# A nanobody against an NADP-dependent oxidoreductase domain-containing protein

The starting design is a nanobody that lies sideways against its target, an NADP-dependent oxidoreductase domain-containing protein from leotiomyceta, touching it with both framework and loops.

Target sequence: MAPQPKSAVNVVFGAMTIGNGAEQSRVSDLGEAKQILDIFQSYGHNEVDTSRYYGSGSSEEYLGKLNWQERGIVMDTKFYPTVGRGMDKEQWTHRPEHLRENLQRSLKALNAKKVDMWYLHGPDRTTPLHRHPARSQ

Starting nanobody: QVQLQESGGGLVQAGGSLRLSCAASGSTSNIYTVGWYRQAPGKLRELVAAIFSDGRTGYADSVKGRFTISRDNAKNTVYLQMNSLKAEDTAVYYCNALDRSGYNRYNYWGQGTQVTVSS

Backbone model:
């Protein structure tokens, strides 16, 4: 067998289709989601990007059920404010209390005390929240 | 650039132990994760264990309770302690480091070290 390359580009897995709560939730079987992560990681990649809103929250829930932390996954998630959009019965803004609440909701769904990157995702741009990329416990 | 050098592989009887070492050199200050992977003939390479810069660890289900990943920052070395070895642990073991600093995102690989577990 050939030796592994000395370096390779890091690939980030987008988890929009993992889950069961939205039309784009095409991978709704947890066993299939597990197999997809196994294959992704077999190539040496372990960074995943999800969102509070992917699968109406179920993307984060699936990743939590798949024990992403024990898999050594680098977890990125994000928050998208809902005020004025008609998408959610709760109207979320960029106010600090709304940011804190939605981060806590993401952590609960991911079954975790922290994530590796958390972005503020708005209608005009994505803004990483650098003060939380990786916190020691 | 980061260079990784594995050592510690070899032949061991089932039930025995080995400790693998992954020594990192070069521009190591931005390494976020170091992982051990293994690949047996005809199988996909699989993650065995990972350690993050903040000390979090993760393990494959097949090795939980038997393998321990650890780090000595002074030596830039990550260890995989492998106890209660089984024939199915036979594989080439590879060290991998993720460099995650700004826009420079690379995984680096070592050359691999053979572990063979005899019955």
């Amino acid at each position: 067998m050939a030796p592994q390359p000395k370096s390779a580009v890091n690939v980030v897995f987008g988890a929009m289709t993992i889950g069961n709560g939205a039309e784009q939730s095409r991978v709704s079987d947890l066993g299939e989601a597990k197999q997809i992560l196994d294959i992704f990681q077999s190539y040496g990649h372990n960074e995943v990007d999800t969102s509070r809103y992917y699968g109406s929250g179920s993307s984060e829930e699936y990743l939590g059920k798949l024990n992403w932390q024990e898999r050594g996954i680098v977890m990125d998630t994000k928050f998208y404010p809902t005020v004025g959009r008609g998408m959610d019965k709760e109207q979320w803004t960029h106010r600090p209390e709304h940011l804190r609440e939605n981060l806590q909701r993401s952590l609960k769904a991911l079954n975790a005390k922290k994530v590796d990157m958390w972005y503020l995702h708005g209608p005009d741009r994505t803004t990483p929240l650098h003060r939380h990329p990786a916190r020691s416990q | 650039q980061v260079q990784l050098q594995e050592s510690g592989g070899g032949l061991v009887q089932a039930g025995g132990s080995l400790r693998l070492s992954c020594a990192a050199s070069g521009s190591t200050s931005n390494i976020y994760t170091v992982g051990w992977y293994r690949q047996a003939p005809g199988k996909l390479r699989e993650l065995v264990a990972a350690i993050f810069s903040d000390g979090r660890t993760g393990y494959a289900d097949s090795v939980k309770g038997r393998f321990t990943i650890s780090r000595d920052n002074a030596k830039n070395t990550v260890y995989l302690q492998m106890n209660s070895l089984k024939a199915e642990d036979t594989a080439v073991y590879y060290c991998n480091a993720l460099d995650r600093s700004g826009y420079n995102r690379y995984n680096y690989w070592g050359q691999g070290t053979q572990v063979t577990v005899s019955s």

All structures and changes in binding here are predictions, not measurements. Residues are numbered sequentially along each chain, without an antibody numbering scheme.

The nanobody's CDR3 and the adjoining Trp109 run alongside the target's Lys6 to Asn10, joined by backbone hydrogen bonds. The framework rests on target Ser42, Gly44 and Arg71. CDR1 and CDR2 meet around target Val74, and binder arginines pair with the target's acidic Glu47, Asp76 and Asp116.

## CDR2 and the core of CDR3

The first candidate changes glycine 58 to tyrosine in CDR2. It is inferior by the score to the starting design, which serves as the reference until a candidate beats it. Gly58 only grazes target Gln69 and Glu70. A large ring may be hard to accommodate there, but the candidate has no reliable pose to confirm this.

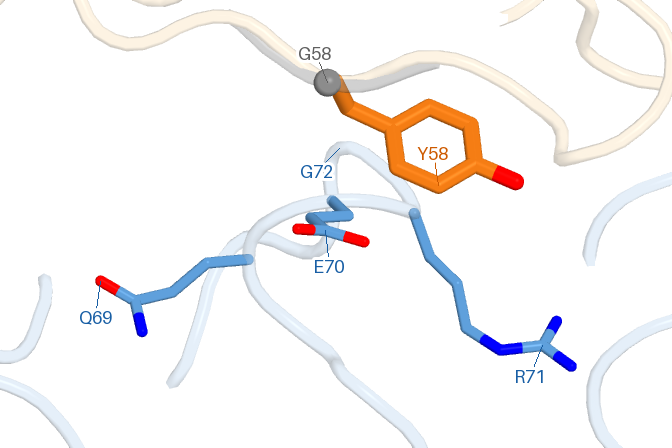
Glycine 58 to tyrosine, overlaid on the reference pose, with the old residue in gray, the new in orange and target Gln69 to Gly72 in blue. Dashes in these pictures mark polar contacts in a single prediction; only those that persist from model to model count as bonds in the text.

Three CDR3 substitutions come together next: leucine 98 to arginine, arginine 100 to glycine and asparagine 107 to histidine. The result is far inferior by the score. In the reference, Leu98 and Asn107 both touch target Asn10, while Arg100 forms salt bridges with target Glu47 and Asp76. Glycine cannot supply those bridges, though with an uncertain pose and simultaneous changes, the blame cannot be assigned.

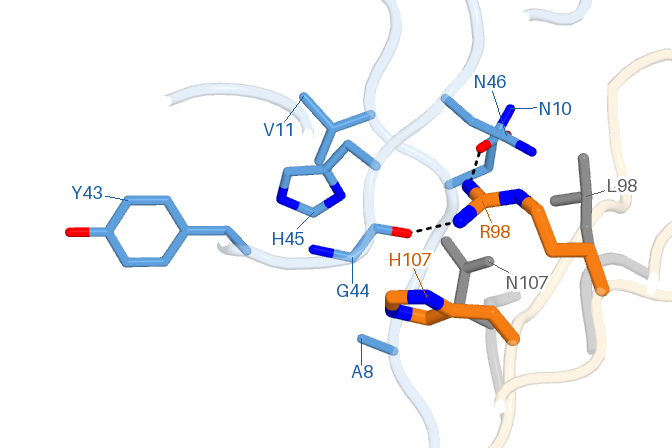
Asparagine 107 to histidine and leucine 98 to arginine, with target Ala8, Asn10 and Tyr43 to Asn46.

Changing phenylalanine 52 to aspartate in CDR2 gives a candidate that is inferior by the score. Phe52 lies against target Gly72, Ile73 and Val74. The aspartate cannot be placed with confidence, but a short, charged side chain is probably poor cover for this nonpolar patch.

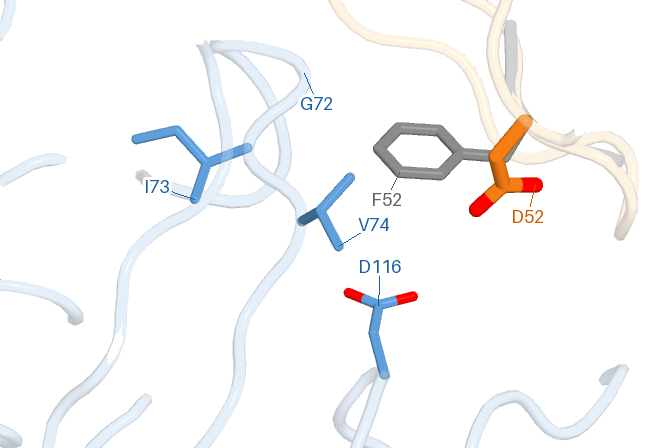
Phenylalanine 52 to aspartate, overlaid on the reference pose beside target Gly72, Ile73, Val74 and Asp116.

Also in CDR2, arginine 56 to glutamate is far inferior by the score. Arg56 makes a salt bridge with target Asp116 while sitting close to the like-charged target Lys114. Reversing the charge could suit the lysine, but it would set one acid against another at Asp116. That is a plausible cost, although no dependable pose emerges.

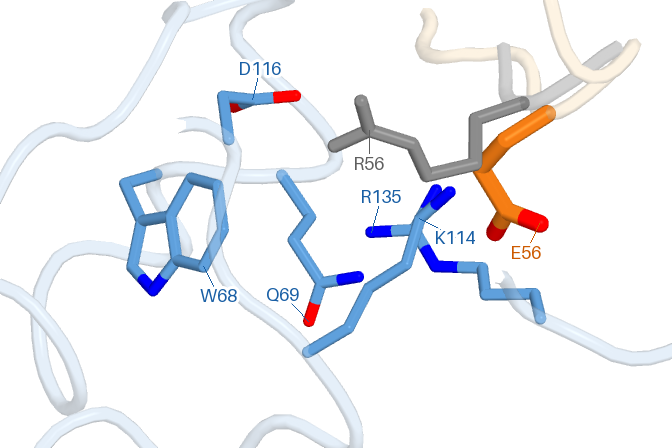
Arginine 56 to glutamate, with target residues including Lys114 and Asp116.

Back in CDR3, a candidate combines leucine 98 to glutamine, arginine 105 to lysine and tyrosine 106 to leucine. By the score, it is inferior. The original residues pack against target Asn10, pair with target Glu47 and cover target Val9, respectively. Lysine keeps the charge and leucine is hydrophobic, but where the new side chains settle is unresolved.

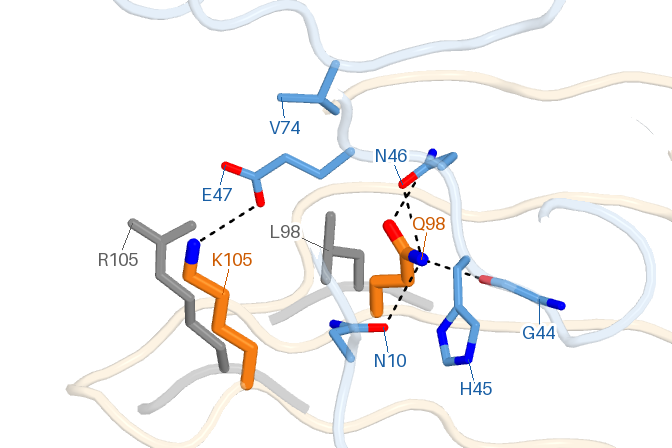
Arginine 105 to lysine and leucine 98 to glutamine, with target Asn10, Gly44 to Glu47 and Val74.

On its own, leucine 98 to glutamine is far inferior by the score, so its two companions apparently softened the loss. Again the pose is unreliable. Leu98 lies against target Asn10, and a flexible amide in its place may give up water without finding enough hydrogen bonds in return.

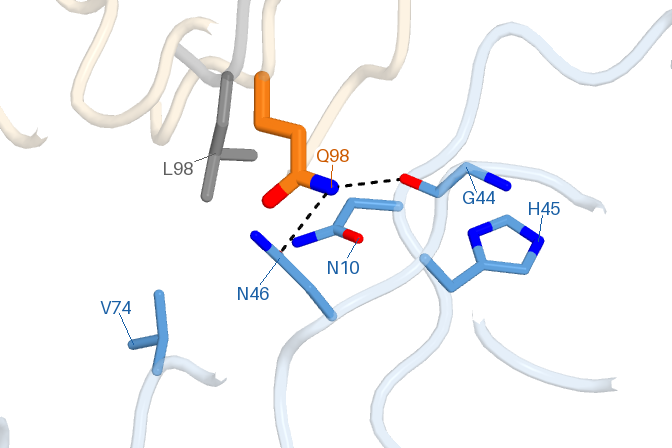
Leucine 98 to glutamine, with target Asn10, Gly44 to Asn46 and Val74.

The next candidate pairs glycine 58 to valine with leucine 98 to phenylalanine. It is superior by the score and becomes the reference, carrying both substitutions forward. Val58 packs against target Glu70 and Gly72, while Phe98 keeps the contact with target Asn10 and also reaches Val74.

Elsewhere, binder Tyr37 gains a hydrogen bond to target Asn46, though binder Phe52 loses target Ile73 and Val74. Fuller packing at the substituted sites may explain the gain, but neither change is tested alone.

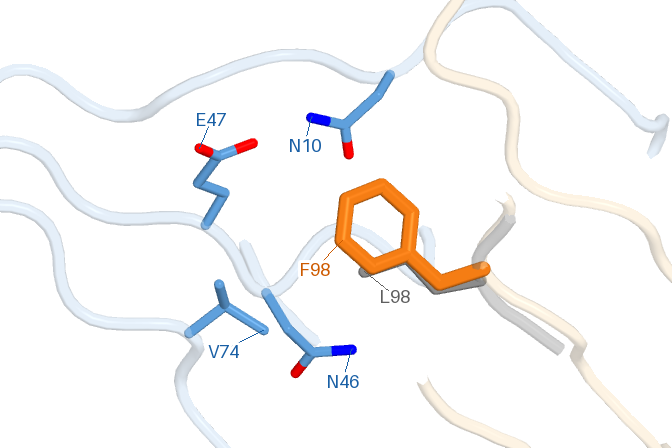
Leucine 98 to phenylalanine, with target Asn10, Asn46, Glu47 and Val74.

From this reference, phenylalanine 98 to histidine is about level by the score. The pose shifts, and His98 trades target Asn10 and Val74 for packing against Asn46 and a hydrogen bond to the Gly44 backbone. Binder Arg100 regains a salt bridge with target Glu47, while binder Tyr32 loses target Asp116. These exchanges seem to cancel, suggesting that a polar residue can serve here if it is a flat ring. Phe98 stays.

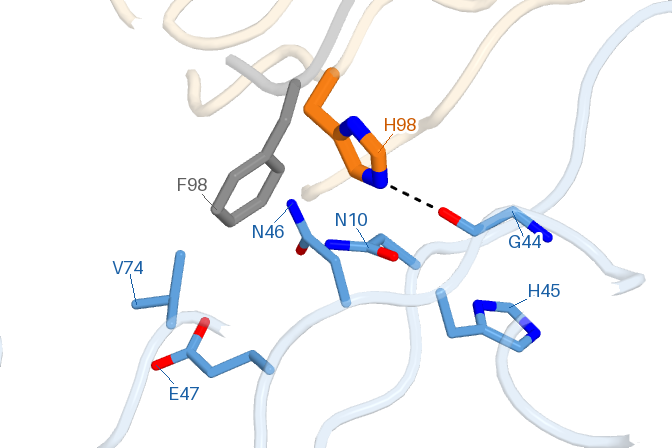
Phenylalanine 98 to histidine, with target Asn10, Gly44 to Glu47 and Val74.

## Around the target's acidic residues

Arginine 56 to lysine in CDR2, together with tyrosine 108 to glutamate in CDR3, is inferior by the score. Glu108 makes a hydrogen bond to target Ser7, which the tyrosine only brushed. Lys56, however, holds no stable contact, and this position's salt bridge to target Asp116 disappears. Together with the earlier glutamate result, this suggests that arginine's reach matters as well as its charge.

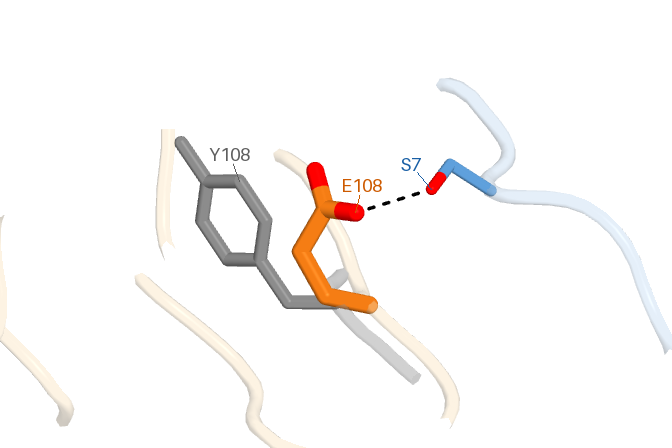
Tyrosine 108 to glutamate, beside target Ser7.

Another candidate changes tyrosine 32 to asparagine in CDR1 and arginine 100 to lysine in CDR3. It is far inferior by the score. Both original residues pack against target Asp116 and hydrogen-bond to it. Tyr32 also covers target Val74, and Arg100 pairs with target Asp76. The shorter replacements may fail to sustain this network, though no trustworthy pose shows how.

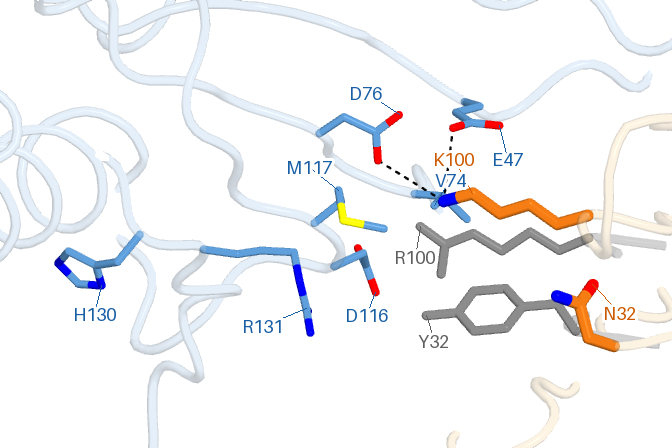
Arginine 100 to lysine and tyrosine 32 to asparagine, with target residues including Val74, Asp76 and Asp116.

With arginine 105 to tyrosine in CDR3, the design is far inferior by the score. Arg105 shares a backbone hydrogen bond with target Asn10, packs against it and forms a salt bridge with target Glu47. The new pose is uncertain, but tyrosine could in principle keep the backbone bond, making the lost charge the likelier cause.

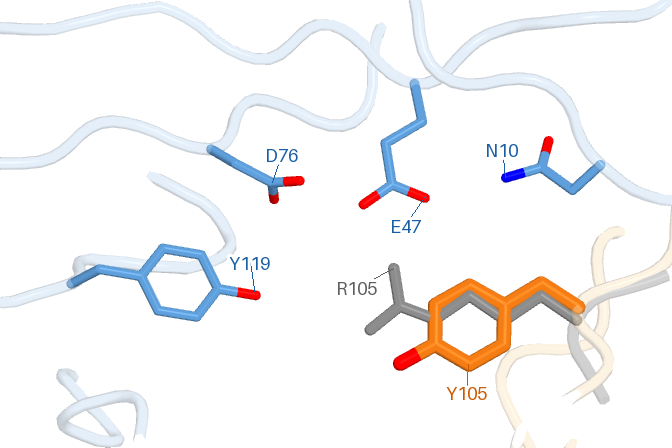
Arginine 105 to tyrosine, with target Asn10, Glu47, Asp76 and Tyr119.

## The target's Gly44 loop and neighboring strand

Tyrosine 59 to histidine in CDR2 comes with asparagine 96 to arginine in CDR3. By the score, this pair is far inferior. Tyr59 only skims target Glu70, as Asn96 does target Gly44, so these contacts do not explain the loss. Arginine might crowd the loop, but the candidate cannot be positioned reliably.

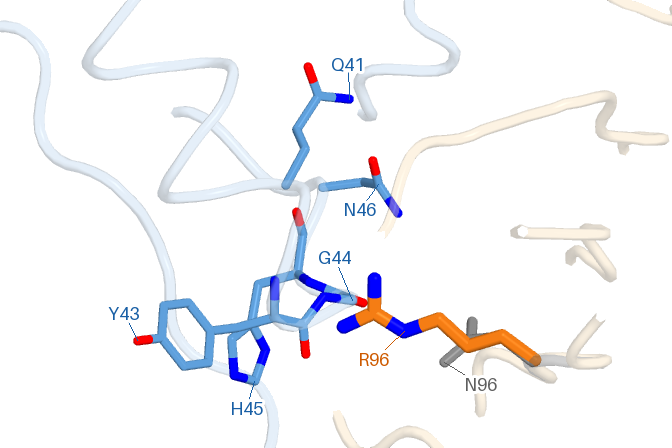
Asparagine 96 to arginine, overlaid on the reference pose near target Gln41 and Tyr43 to Asn46.

Asparagine 107 to leucine in CDR3 is superior by the score and joins the reference. The backbone hydrogen bond to target Ala8 survives, while the side chain exchanges a hydrogen bond to target Asn10 for packing against Gly44 and His45. Binder Asn96 also gains a hydrogen bond to the target's Gly44 backbone. Nonpolar contact with this loop appears to be worth more than the amide's bond.

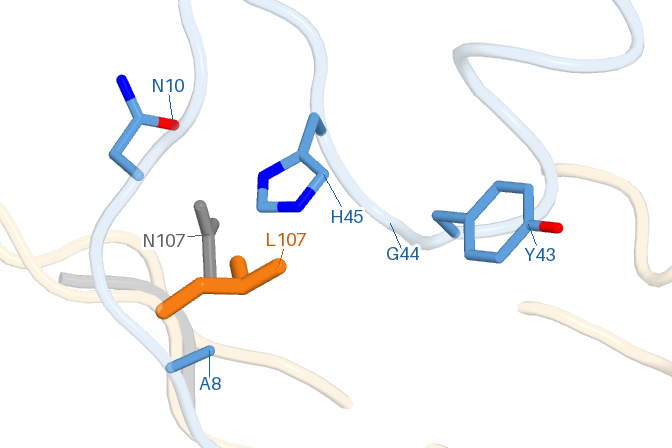
Asparagine 107 to leucine, with target Ala8, Asn10 and Tyr43 to His45.

The next candidate spans all three loops, with threonine 33 to arginine, valine 58 back to glycine and tyrosine 106 to phenylalanine. It is superior by the score, and all three enter the reference. Where Thr33 hardly reached target Val74, Arg33 packs against target Asn46 and hydrogen-bonds to both it and the Gly72 backbone.

Gly58 gives up the valine's packing, while binder Tyr59 recovers a backbone hydrogen bond with target Glu70 and binder Phe52 regains target Val74. Phe106 keeps target Val9 but leaves Ser7 and Ala8. The arginine's new bonds are an appealing explanation, but its contribution is not isolated.

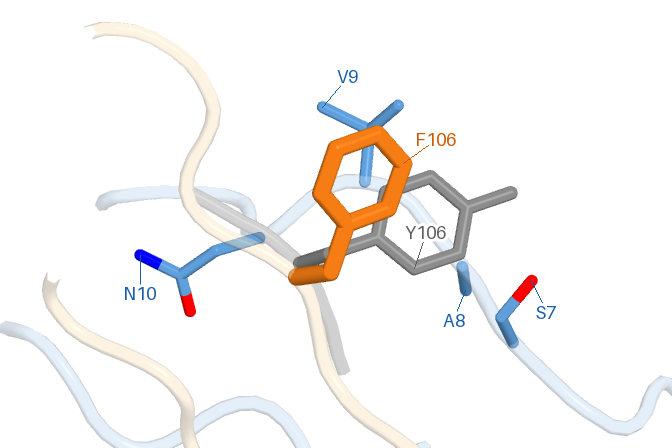
Tyrosine 106 to phenylalanine, beside target Ser7 to Asn10.

In CDR3, phenylalanine 98 to asparagine with leucine 107 to phenylalanine is far inferior by the score. Asn98 hydrogen-bonds to target Asn46 but abandons the packing against Asn10 and Val74. Phe107 touches more of the target than leucine did, adding packing against Ala8 and Gly44, yet binder Tyr32 loses target Asp116 and binder Tyr37 loses target Gly44. The earlier glutamine result casts suspicion on the amide at position 98, although the bulkier Phe107 could also contribute.

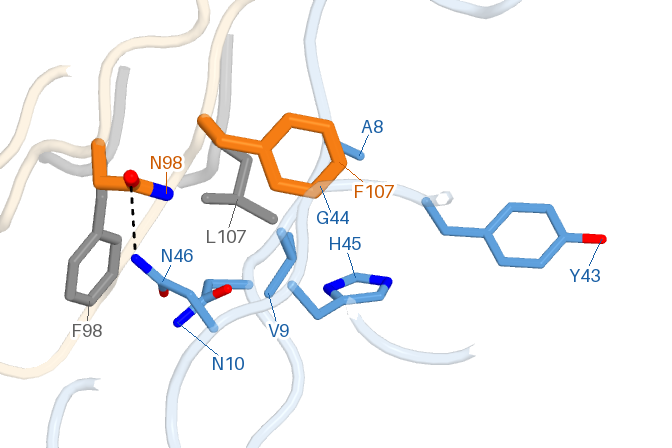
Leucine 107 to phenylalanine and phenylalanine 98 to asparagine, with target Ala8 to Asn10 and Tyr43 to Asn46.

## The whole interface

The best design overall carries Arg33, Phe98, Phe106 and Leu107, with position 58 back at its original glycine. It is far superior to the starting design by the score, and its interface is predicted with confidence.

Final nanobody: QVQLQESGGGLVQAGGSLRLSCAASGSTSNIYRVGWYRQAPGKLRELVAAIFSDGRTGYADSVKGRFTISRDNAKNTVYLQMNSLKAEDTAVYYCNAFDRSGYNRFLYWGQGTQVTVSS

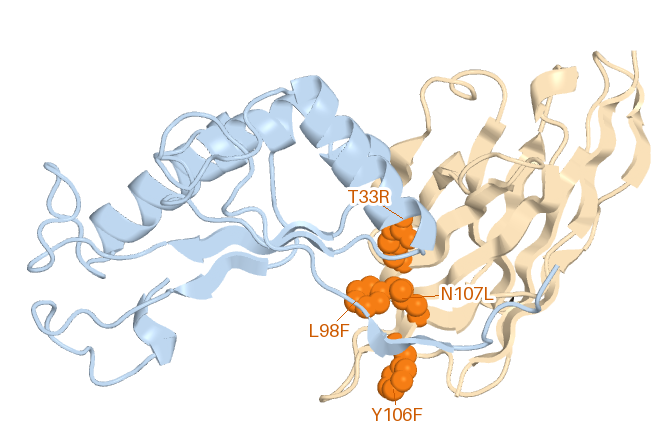
The final complex, with the target in pale blue, the nanobody in pale orange and side chains that differ from the start as orange spheres.

The predictions favor a binder whose backbone pairs with the target's Lys6 to Asn10 through positions 105, 107 and 109. Around that pairing, they favor a ring at binder position 98, either phenylalanine or histidine, and leucine at 107. The binder's aromatic Tyr32 and Phe52 cover target Val74, and Phe106 covers target Val9.

For the target's acidic surface, the predictions favor keeping arginine at binder positions 56 and 100, facing Asp116, and at 105, facing Glu47. Arginine at 33 and glycine at 58 belong to the best combination, though their separate contributions to that gain are unknown.

The clearest things to avoid in the binder are acids at 52 or 56, glutamine at 98, and tyrosine at 58 or 105. Lysine in place of an interface arginine also deserves caution, since every combination containing that swap lowers predicted binding.